The target is the small ribosomal subunit protein uS4 from Candidatus Spechtbacteria, or possibly one domain of it: MAQGRQGRPRQKSEYGQRLEEKQNLKGEYGLREKQFSNYFKKGTDSASIFGLLESRLDSVLYRSGFAPTRGAARQMASHGHAIVNGRRVTIPSYQLRTGDKVNVREGSYGSGLFADYDMRMKKFEPPSWLVLDKKAREITIKGIPDMREQAQPFNFQTVIEFYSR

The starting binder is a nanobody: QVQLQESGGGLVQPGGSLRLSCAASGFTFSKHNMYWVRQAPEKGLEWVSTISSDGKKTYYKESVKGRFTVSRDNAKNTLYLQMNSLKPEDAAQYYCATVDEELRSLALPYRGQGTQVTVSS

Backbone model:
């Protein structure tokens, strides 16, 4: 390209681009800055940080199709609709591990959230690392979240670089 | 400090078999779930198999179920992956991995250097 490097329209700074990606990813999970940034302090690379974010109870309720949005999943957890290994867990950030079983309490679906459950489940397939029993309304965690299965991939490396400053 | 060393990779023809091993040290192996993950060139890590700390529960990615068998020997601190009926899409660097049990999460901060599995097409 012999021309066009000079006189180009205004571009976002590198800082501005990193900030935008961070805000987008944080917004995807619906987290406050302190909690979100802590995942980037604990994780060692993109896959590890993704695993921490996807290990959250609300993330699994979303990925399982039990809730149609992450916001709904968070409310489902905080309002006591989720059962983990036979016990009610009300903390959306509760970290799940392989072998855990997650159920939705019988009759606990919120009105709007549950109205479309049967329709959503007909065509729904969970990510490869989850086992969904649609009749029992139970998810078993069998593996590790795979970043390649994201419908809209985020650039985790850009966010890592934002926090490295 | 956690140390993991994979071995047993190599070149095989489609339909062939390999057995991978992973020697573990620096932690109480028998208290950790263990994982096999793999990475093809220029792709992200792909989960393959999980085995519980006591060896009683095993899980597999659907594409390998019935062909791969994960096992462990807690007396020898060794994890195994028996891979049968290998396909070209199974070609990858294979890693054994574990989680930080204090974090109680699905993040895999501990992995070995890996062993290469190549399947000639």
């Amino acid at each position: 390209m012999a021309q066009g490097r000079q006189g180009r329209p205004r571009q976002k700074s590198e800082y501005g681009q990193r900030l935008e990606e961070k805000q987008n990813l944080k917004g995807e999970y619906g987290l406050r800055e302190k909690q979100f940034s802590n995942y980037f302090k604990k994780g060692t690379d993109s896959a590890s940080i993704f695993g921490l974010l996807e290990s959250r109870l609300d993330s699994v309720l979303y990925r399982s199709g039990f809730a149609p949005t992450r916001g709904a999943a968070r409310q489902m957890a905080s309002h006591g609709h989720a059962i983990v290994n036979g016990r009610r867990v009300t903390i959306p950030s509760y970290q799940l591990r392989t072998g855990d079983k997650v159920n939705v309490r019988e009759g606990s679906y919120g009105s709007g959230l549950f109205a479309d459950y049967d329709m959503r489940m007909k065509k729904f397939e969970p990510p490869s690392w989850l086992v969904l029993d649609k009749k029992a309304r139970e998810i078993t965690i069998k593996g590790i979240p795979d970043m390649r299965e994201q419908a809209q991939p985020f650039n985790f490396q850009t966010v890592i670089e934002f926090y490295s400053r | 400090q956690v140390q993991l060393q994979e071995s047993g990779g190599g070149l095989v023809q489609p339909g062939g078999s390999l057995r991978l091993s992973c020697a573990a040290s620096g932690f109480t192996f028998s208290k950790h779930n263990m994982y096999w993950v793999r990475q093809a060139p220029e792709k992200g890590l792909e989960w393959v198999s999980t085995i519980s700390s006591d060896g009683k529960k095993t899980y597999y990615k659907e594409s390998v179920k019935g062909r791969f068998t994960v096992s462990r020997d807690n007396a020898k601190n060794t994890l195994y992956l028996q891979m049968n009926s290998l396909k070209p899409e199974d070609a990858a660097q294979y890693y054994c991995a574990t989680v930080d049990e204090e974090l109680r999460s699905l993040a895999l901060p501990y992995r070995g250097q890996g062993t290469q599995v190549t399947v000639s097409s």

Residues are numbered sequentially along each chain, not by an antibody scheme. Every structure and outcome here comes from computation, and none has been checked in the laboratory.

The site combines a helical patch (target S48, L52 and S55) with two stretches of loop, one around target R97 and T98, the other running from K142 to R148. From the binder's CDR3, L106 reaches both helix and loops, while binder Y35, W47 and Y59 lie against the loops. Framework residues E46, K61 and R111 form salt bridges with target R148, D146 and D45, respectively. This design is the first baseline, meaning the best design so far, from which each step is made.

## Step 1: Charges in CDR3

What happens with R104K and S105E?

Result: The variant is predicted to bind worse. E105 gains a salt bridge with target K42 and rests on L52, but K104, though still against target R97, lacks the arginine's hydrogen bond to target Y94. Binder L106 also loses contact with target I141. The losses may outweigh the new charge pair, and the baseline stays.

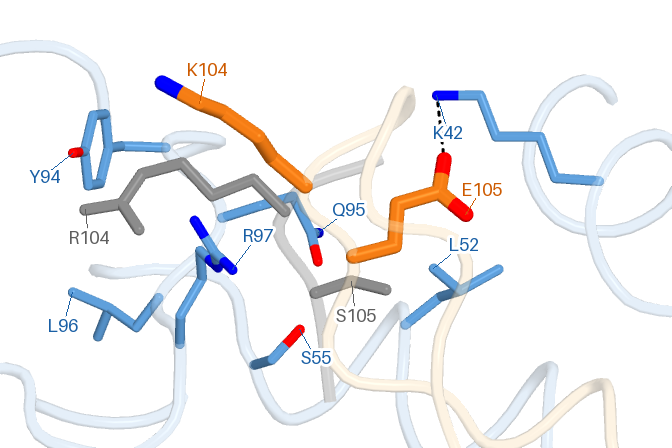
S105E and R104K near target K42, Y94 and R97, with old side chains gray, new ones orange and target residues blue. Throughout, dashed lines are the polar contacts of just the one model drawn; the text goes by what most predictions agree on, which may be fewer bonds.

## Step 2: Positions 33, 105 and 108

How do N33S, S105L and L108Y fare together?

Result: They are far inferior by the score, and the binder cannot be placed reliably. In the baseline, N33 and S105 only graze the target, whereas L108 sits against target I144. A tyrosine may be too bulky there, though any of the three substitutions could be responsible.

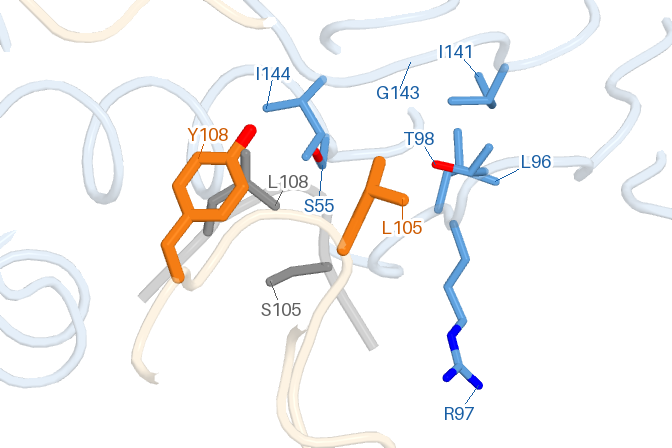
S105L and L108Y with target S55, R97 and I144.

## Step 3: Smaller polar side chains

What do Y59N and L106T do?

Result: They are predicted to weaken binding greatly, leaving no dependable model of the complex. Baseline Y59 lies on target T98 and K142, and L106 nestles among target W129, I141, I144 and P145. Small polar replacements probably cover these surfaces poorly.

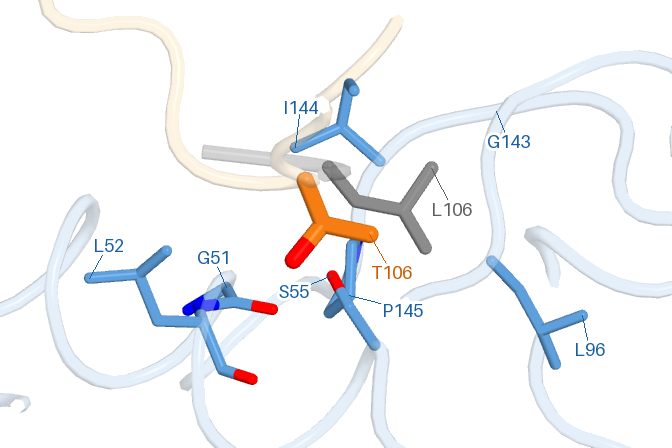
L106T laid onto the earlier design's pose, beside target S55, I144 and P145.

## Step 4: Around the periphery

Suppose we make D54N, V99P and L103T: what follows?

Result: Predicted binding is worse. Binder positions 54 and 99 have no lasting contact before or after, and 103 only brushes the target. Elsewhere, binder W47 loses target W129 and binder K61 loses target S128. Proline might reshape CDR3, but the local contacts do not explain the outcome.

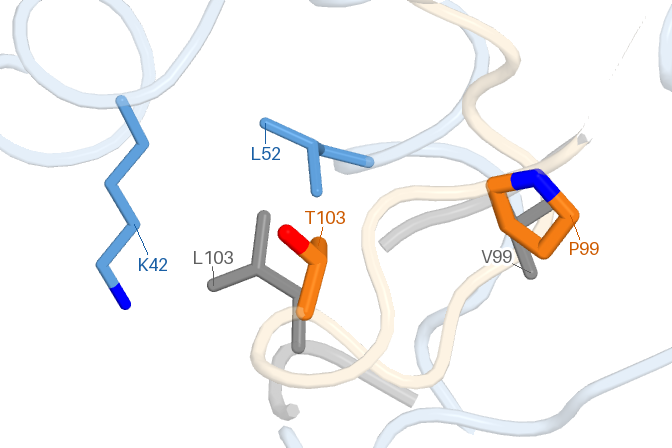
L103T and V99P with target K42 and L52.

## Step 5: Alternate residues of CDR3

How does the design respond to R104E, L106F and L108T?

Result: It is predicted to bind far worse and finds no convincing position on the target. Glutamate at 104 might seem a natural partner for target R97, but it arrives with changes to both leucines that meet target I144. Phenylalanine may crowd that region, and threonine offers less hydrophobic surface.

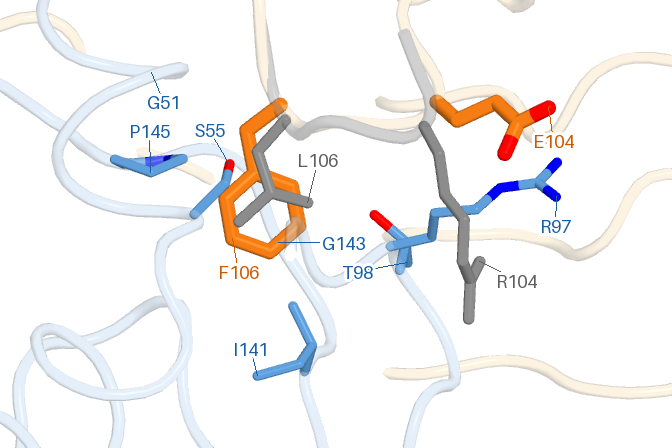
L106F and R104E with target S55, R97, I141 and P145.

## Step 6: Two leucines

What about L106E with L108M?

Result: By the score this pair is far inferior, and its placement is uncertain. Methionine stays hydrophobic, but glutamate brings a charge to where L106 meets target W129 and I141. The cost of burying that charge is a plausible cause. The starting design remains the baseline.

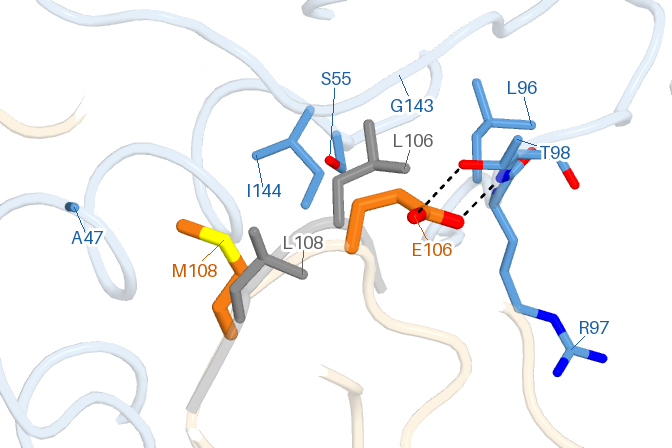
L106E and L108M with target S55, R97 and I144.

## Step 7: An acid and an isomer

What comes of N33D and L108I?

Result: The variant is predicted to bind better and becomes the baseline. Where N33 hardly reached target T98, D33 forms a hydrogen bond with it, and a negative charge should suit the neighbouring target R97. I108 keeps the leucine's contact with target I144, although binder L106 loses its own. The new bond is an appealing explanation, but neither substitution is tested alone.

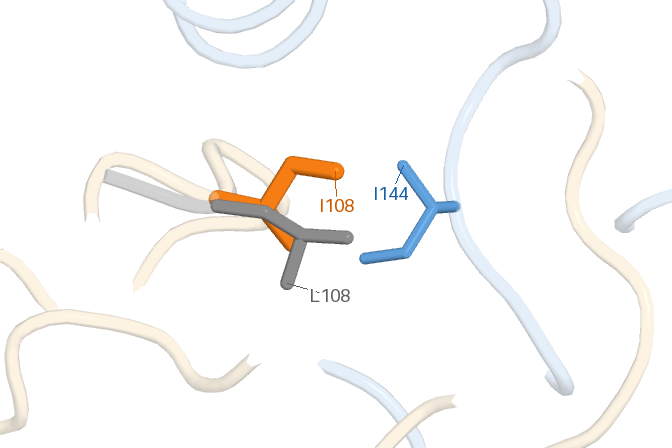
L108I beside target I144.

## Step 8: Polarity in CDR3

Where do V99T, L103E and S105N take the design?

Result: They are predicted to strengthen binding, and all three are carried forward. L103 only skimmed target Q95, whereas E103 forms a salt bridge with target K42. N105 keeps the serine's contact with target Q95 and adds L52, while binder L106 gains target G51. Position 99 still has no steady partner. The loop appears to fit more closely, though the credit cannot be divided.

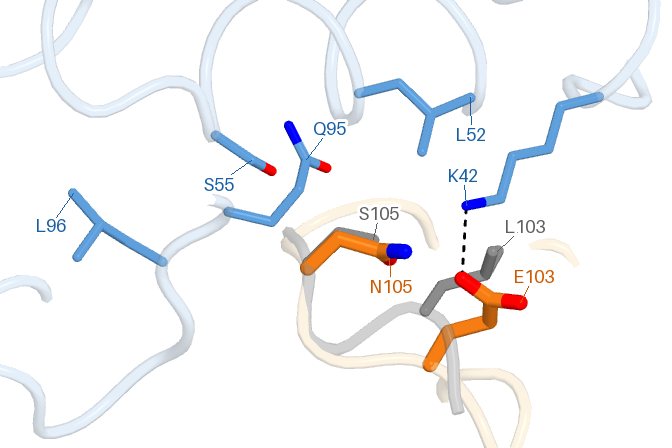
S105N and L103E with target K42, L52 and Q95.

## Step 9: Positions 59, 103 and 106

What is the effect of Y59R, E103Y and L106V?

Result: Binding is predicted to be much weaker, with no trustworthy arrangement of the two proteins. Tyrosine cannot keep the salt bridge to target K42, and R59 would put a positive charge near target K142. Valine is hydrophobic but may be too short to reach target I141 and P145 as leucine does.

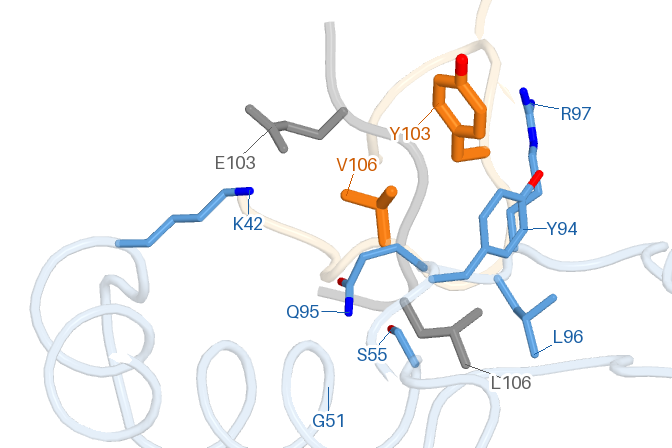
L106V and E103Y laid onto the earlier design's pose, with target K42, S55 and R97.

## Step 10: Revisiting 33 and 108

What if D33N and I108L restore two starting residues?

Result: The variant is far inferior by the score. In the current baseline, D33 has a salt bridge to target R97 as well as its hydrogen bond to T98; neutral N33 makes neither. L108 still meets target I144. Binder E101 picks up a bridge to target R97, but binder E103 and R104 lose theirs to target K42 and D100. The D33 and I108 pair thus seems to support contacts beyond its own.

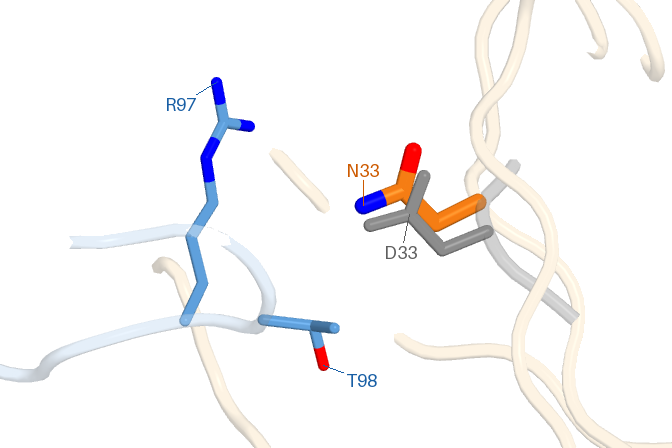
D33N beside target R97 and T98.

## Step 11: Positions 57, 103 and 105

How do K57T, E103N and N105G compare with the baseline?

Result: Predicted binding is about the same, and the baseline is kept. Position 57 has no stable contact either way. N103 gives up the bridge to target K42, and G105 the packing on target L52 and Q95. Binder L106 loses its backbone hydrogen bond to target S55, while binder Y59 gains target T140. The contacts that 103 and 105 acquired in step 8 therefore look dispensable, unless other changes compensate.

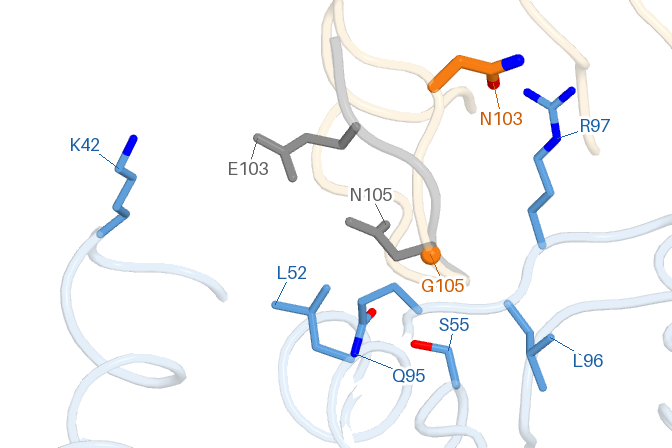
N105G and E103N with target K42, L52 and Q95.

## Step 12: Within CDR1

What do D33G and Y35F bring?

Result: The design is predicted to bind far worse, and no reliable complex emerges. Both baseline residues hydrogen-bond to target T98. Glycine removes the carboxylate, which also pairs with target R97, and phenylalanine keeps the ring but drops the hydroxyl. This part of the target probably needs polar partners.

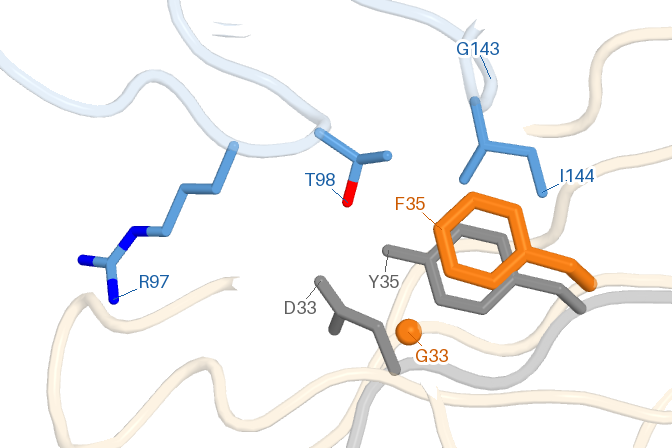
Y35F and D33G with target R97, T98 and I144.

## Step 13: A ring and a shifted charge

How does the binder fare with Y35W, R104Q and N105R?

Result: It is far inferior by the score, with no clear binding position. Tryptophan may not fit where Y35 meets target T98 and I144. Moving the arginine along by one residue also removes the charge that paired with target D100 and may bring it toward the positive target K42.

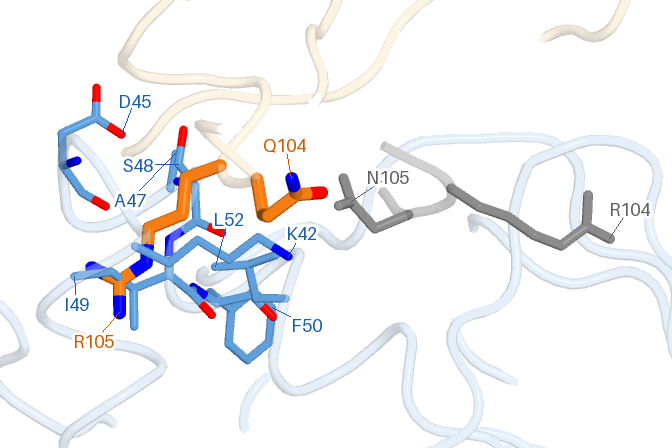
R104Q and N105R laid onto the earlier design's pose, with target K42, S48 and L52.

## Step 14: Across CDR1 and CDR3

What follows from D33R, N105A and I108L?

Result: These substitutions are predicted to weaken binding sharply, and the model cannot settle on a complex. R33 would face target R97 with a like charge, which suggests repulsion. A105 seems a less likely cause, since glycine was tolerated there in step 11, but I108L may contribute.

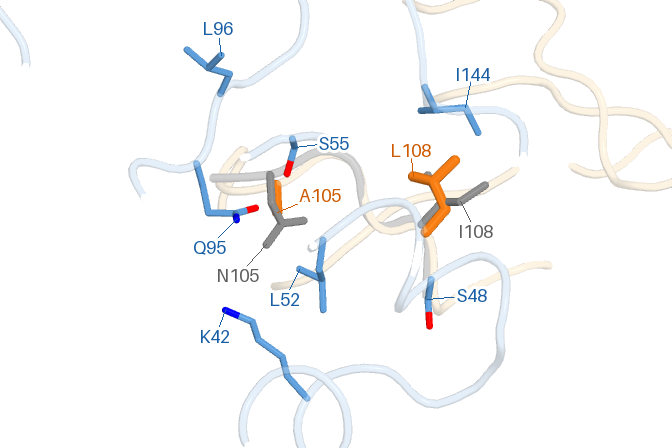
N105A and I108L with target L52, Q95 and I144.

## Step 15: Positions 32, 33 and 108

What happens when H32N accompanies D33N and I108L?

Result: Predicted binding is far worse than the baseline's. Neither residue at 32 holds on to the target, and L108 keeps target I144. As in step 10, N33 loses the bonds to target R97 and T98, and binder E103 parts from target K42. Binder Y60 also loses its backbone hydrogen bond to target K142. The repetition points to the two shared substitutions without separating them.

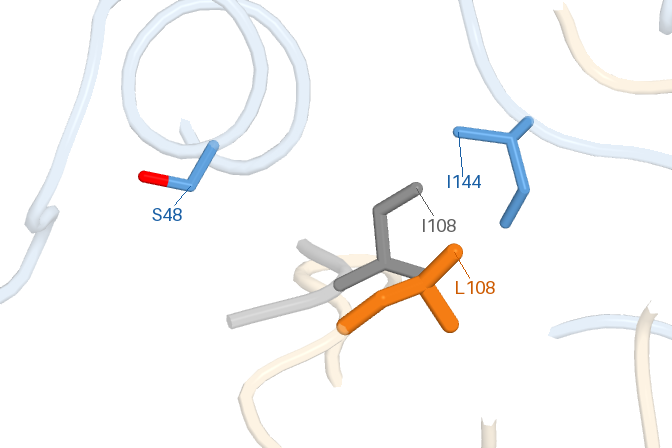
I108L with target S48 and I144.

## Step 16: One change in each CDR

What should we expect from Y35W, Y59A and R104D?

Result: The variant is predicted to bind much worse, and its orientation is unresolved. W35 lacks the hydroxyl for target T98, and A59 lacks the ring that lay on target K142. Aspartate at 104 might attract target R97, but it could also repel target D100.

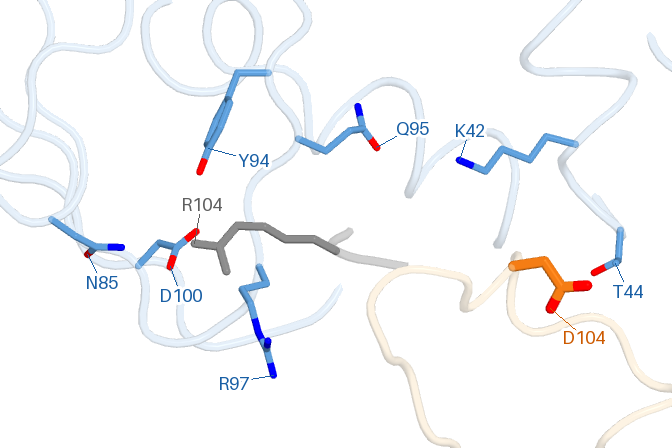
R104D laid onto the earlier design's pose, near target Y94, R97 and D100.

## Step 17: A tyrosine and a proline

How do Y59R and P109T affect the design?

Result: They leave it far inferior by the score and without a credible bound structure. As in step 9, R59 may be repelled by target K142. Binder P109 makes only glancing contact with target T44 and S48, so any cost of replacing it may come through the shape of CDR3.

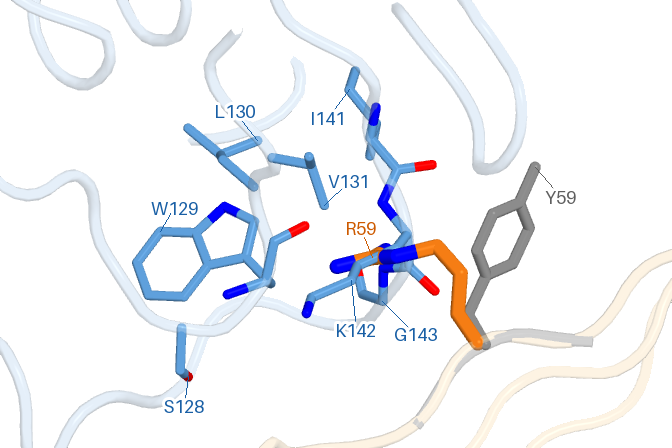
Y59R laid onto the earlier design's pose, with target W129 and K142.

## Step 18: Side-chain length

What is the outcome of D33E, E103D and R104G?

Result: They are predicted to weaken binding greatly, and the binder's position becomes uncertain. Both acids keep their charge but change their reach, 33 toward target R97 and T98, and 103 toward target K42. G104 cannot bridge to target D100 and may loosen the loop. Altered reach, the missing arginine or both could explain this, and the baseline stands.

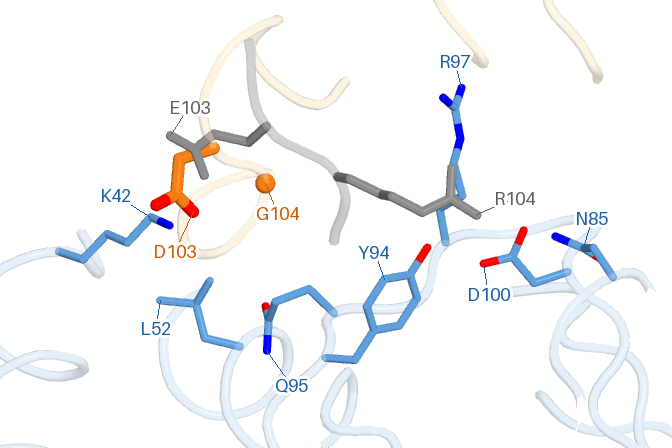
R104G and E103D laid onto the earlier design's pose, with target K42, R97 and D100.

## What the target wants

The best design comes from step 8. It carries N33D, V99T, L103E, S105N and L108I, and is predicted to bind far better than the start, with a confidently modelled interface.

Its sequence is: QVQLQESGGGLVQPGGSLRLSCAASGFTFSKHDMYWVRQAPEKGLEWVSTISSDGKKTYYKESVKGRFTVSRDNAKNTLYLQMNSLKPEDAAQYYCATTDEEERNLAIPYRGQGTQVTVSS

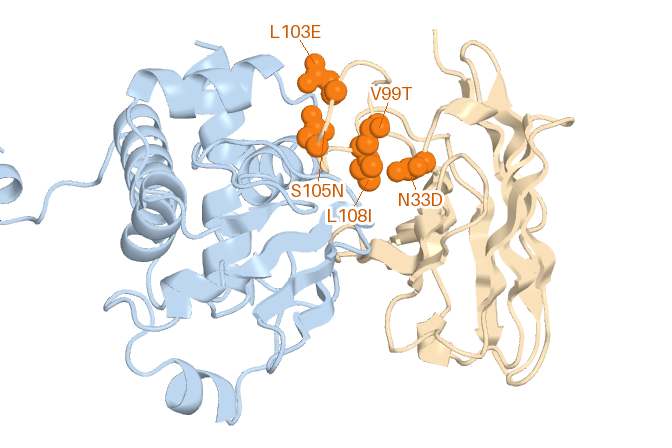
The whole final complex, with the target pale blue, the binder pale orange and side chains that differ from the start as orange spheres.

The predictions favor a hydrophobic centre with well-placed polar partners around it. Binder L106 lies between the target's helix and its I141 and P145, while binder I108 meets target I144. Binder D33 pairs with target R97 and joins binder Y35 in hydrogen bonding to target T98. Aspartate at 33 with isoleucine at 108 has the clearest support, because introducing the pair improves predicted binding and reversing it costs a great deal.

They also favor keeping tyrosine at 59, against target K142, and arginine at 104, bridging to target D100 despite the nearby target R97. Binder positions 103 and 105 appear more forgiving, with glutamate and asparagine among the workable choices. Binder W47, T50 and A107 add packing, and binder E46, K61 and R111 add salt bridges, though none of these is varied.

The changes to avoid, by these predictions, are a smaller, aromatic or charged residue at 106, a neutral or positive one at 33, and the replacement of Y35, Y59 or R104. Each is seen only alongside other substitutions, so each warning is an inference from a recurring pattern.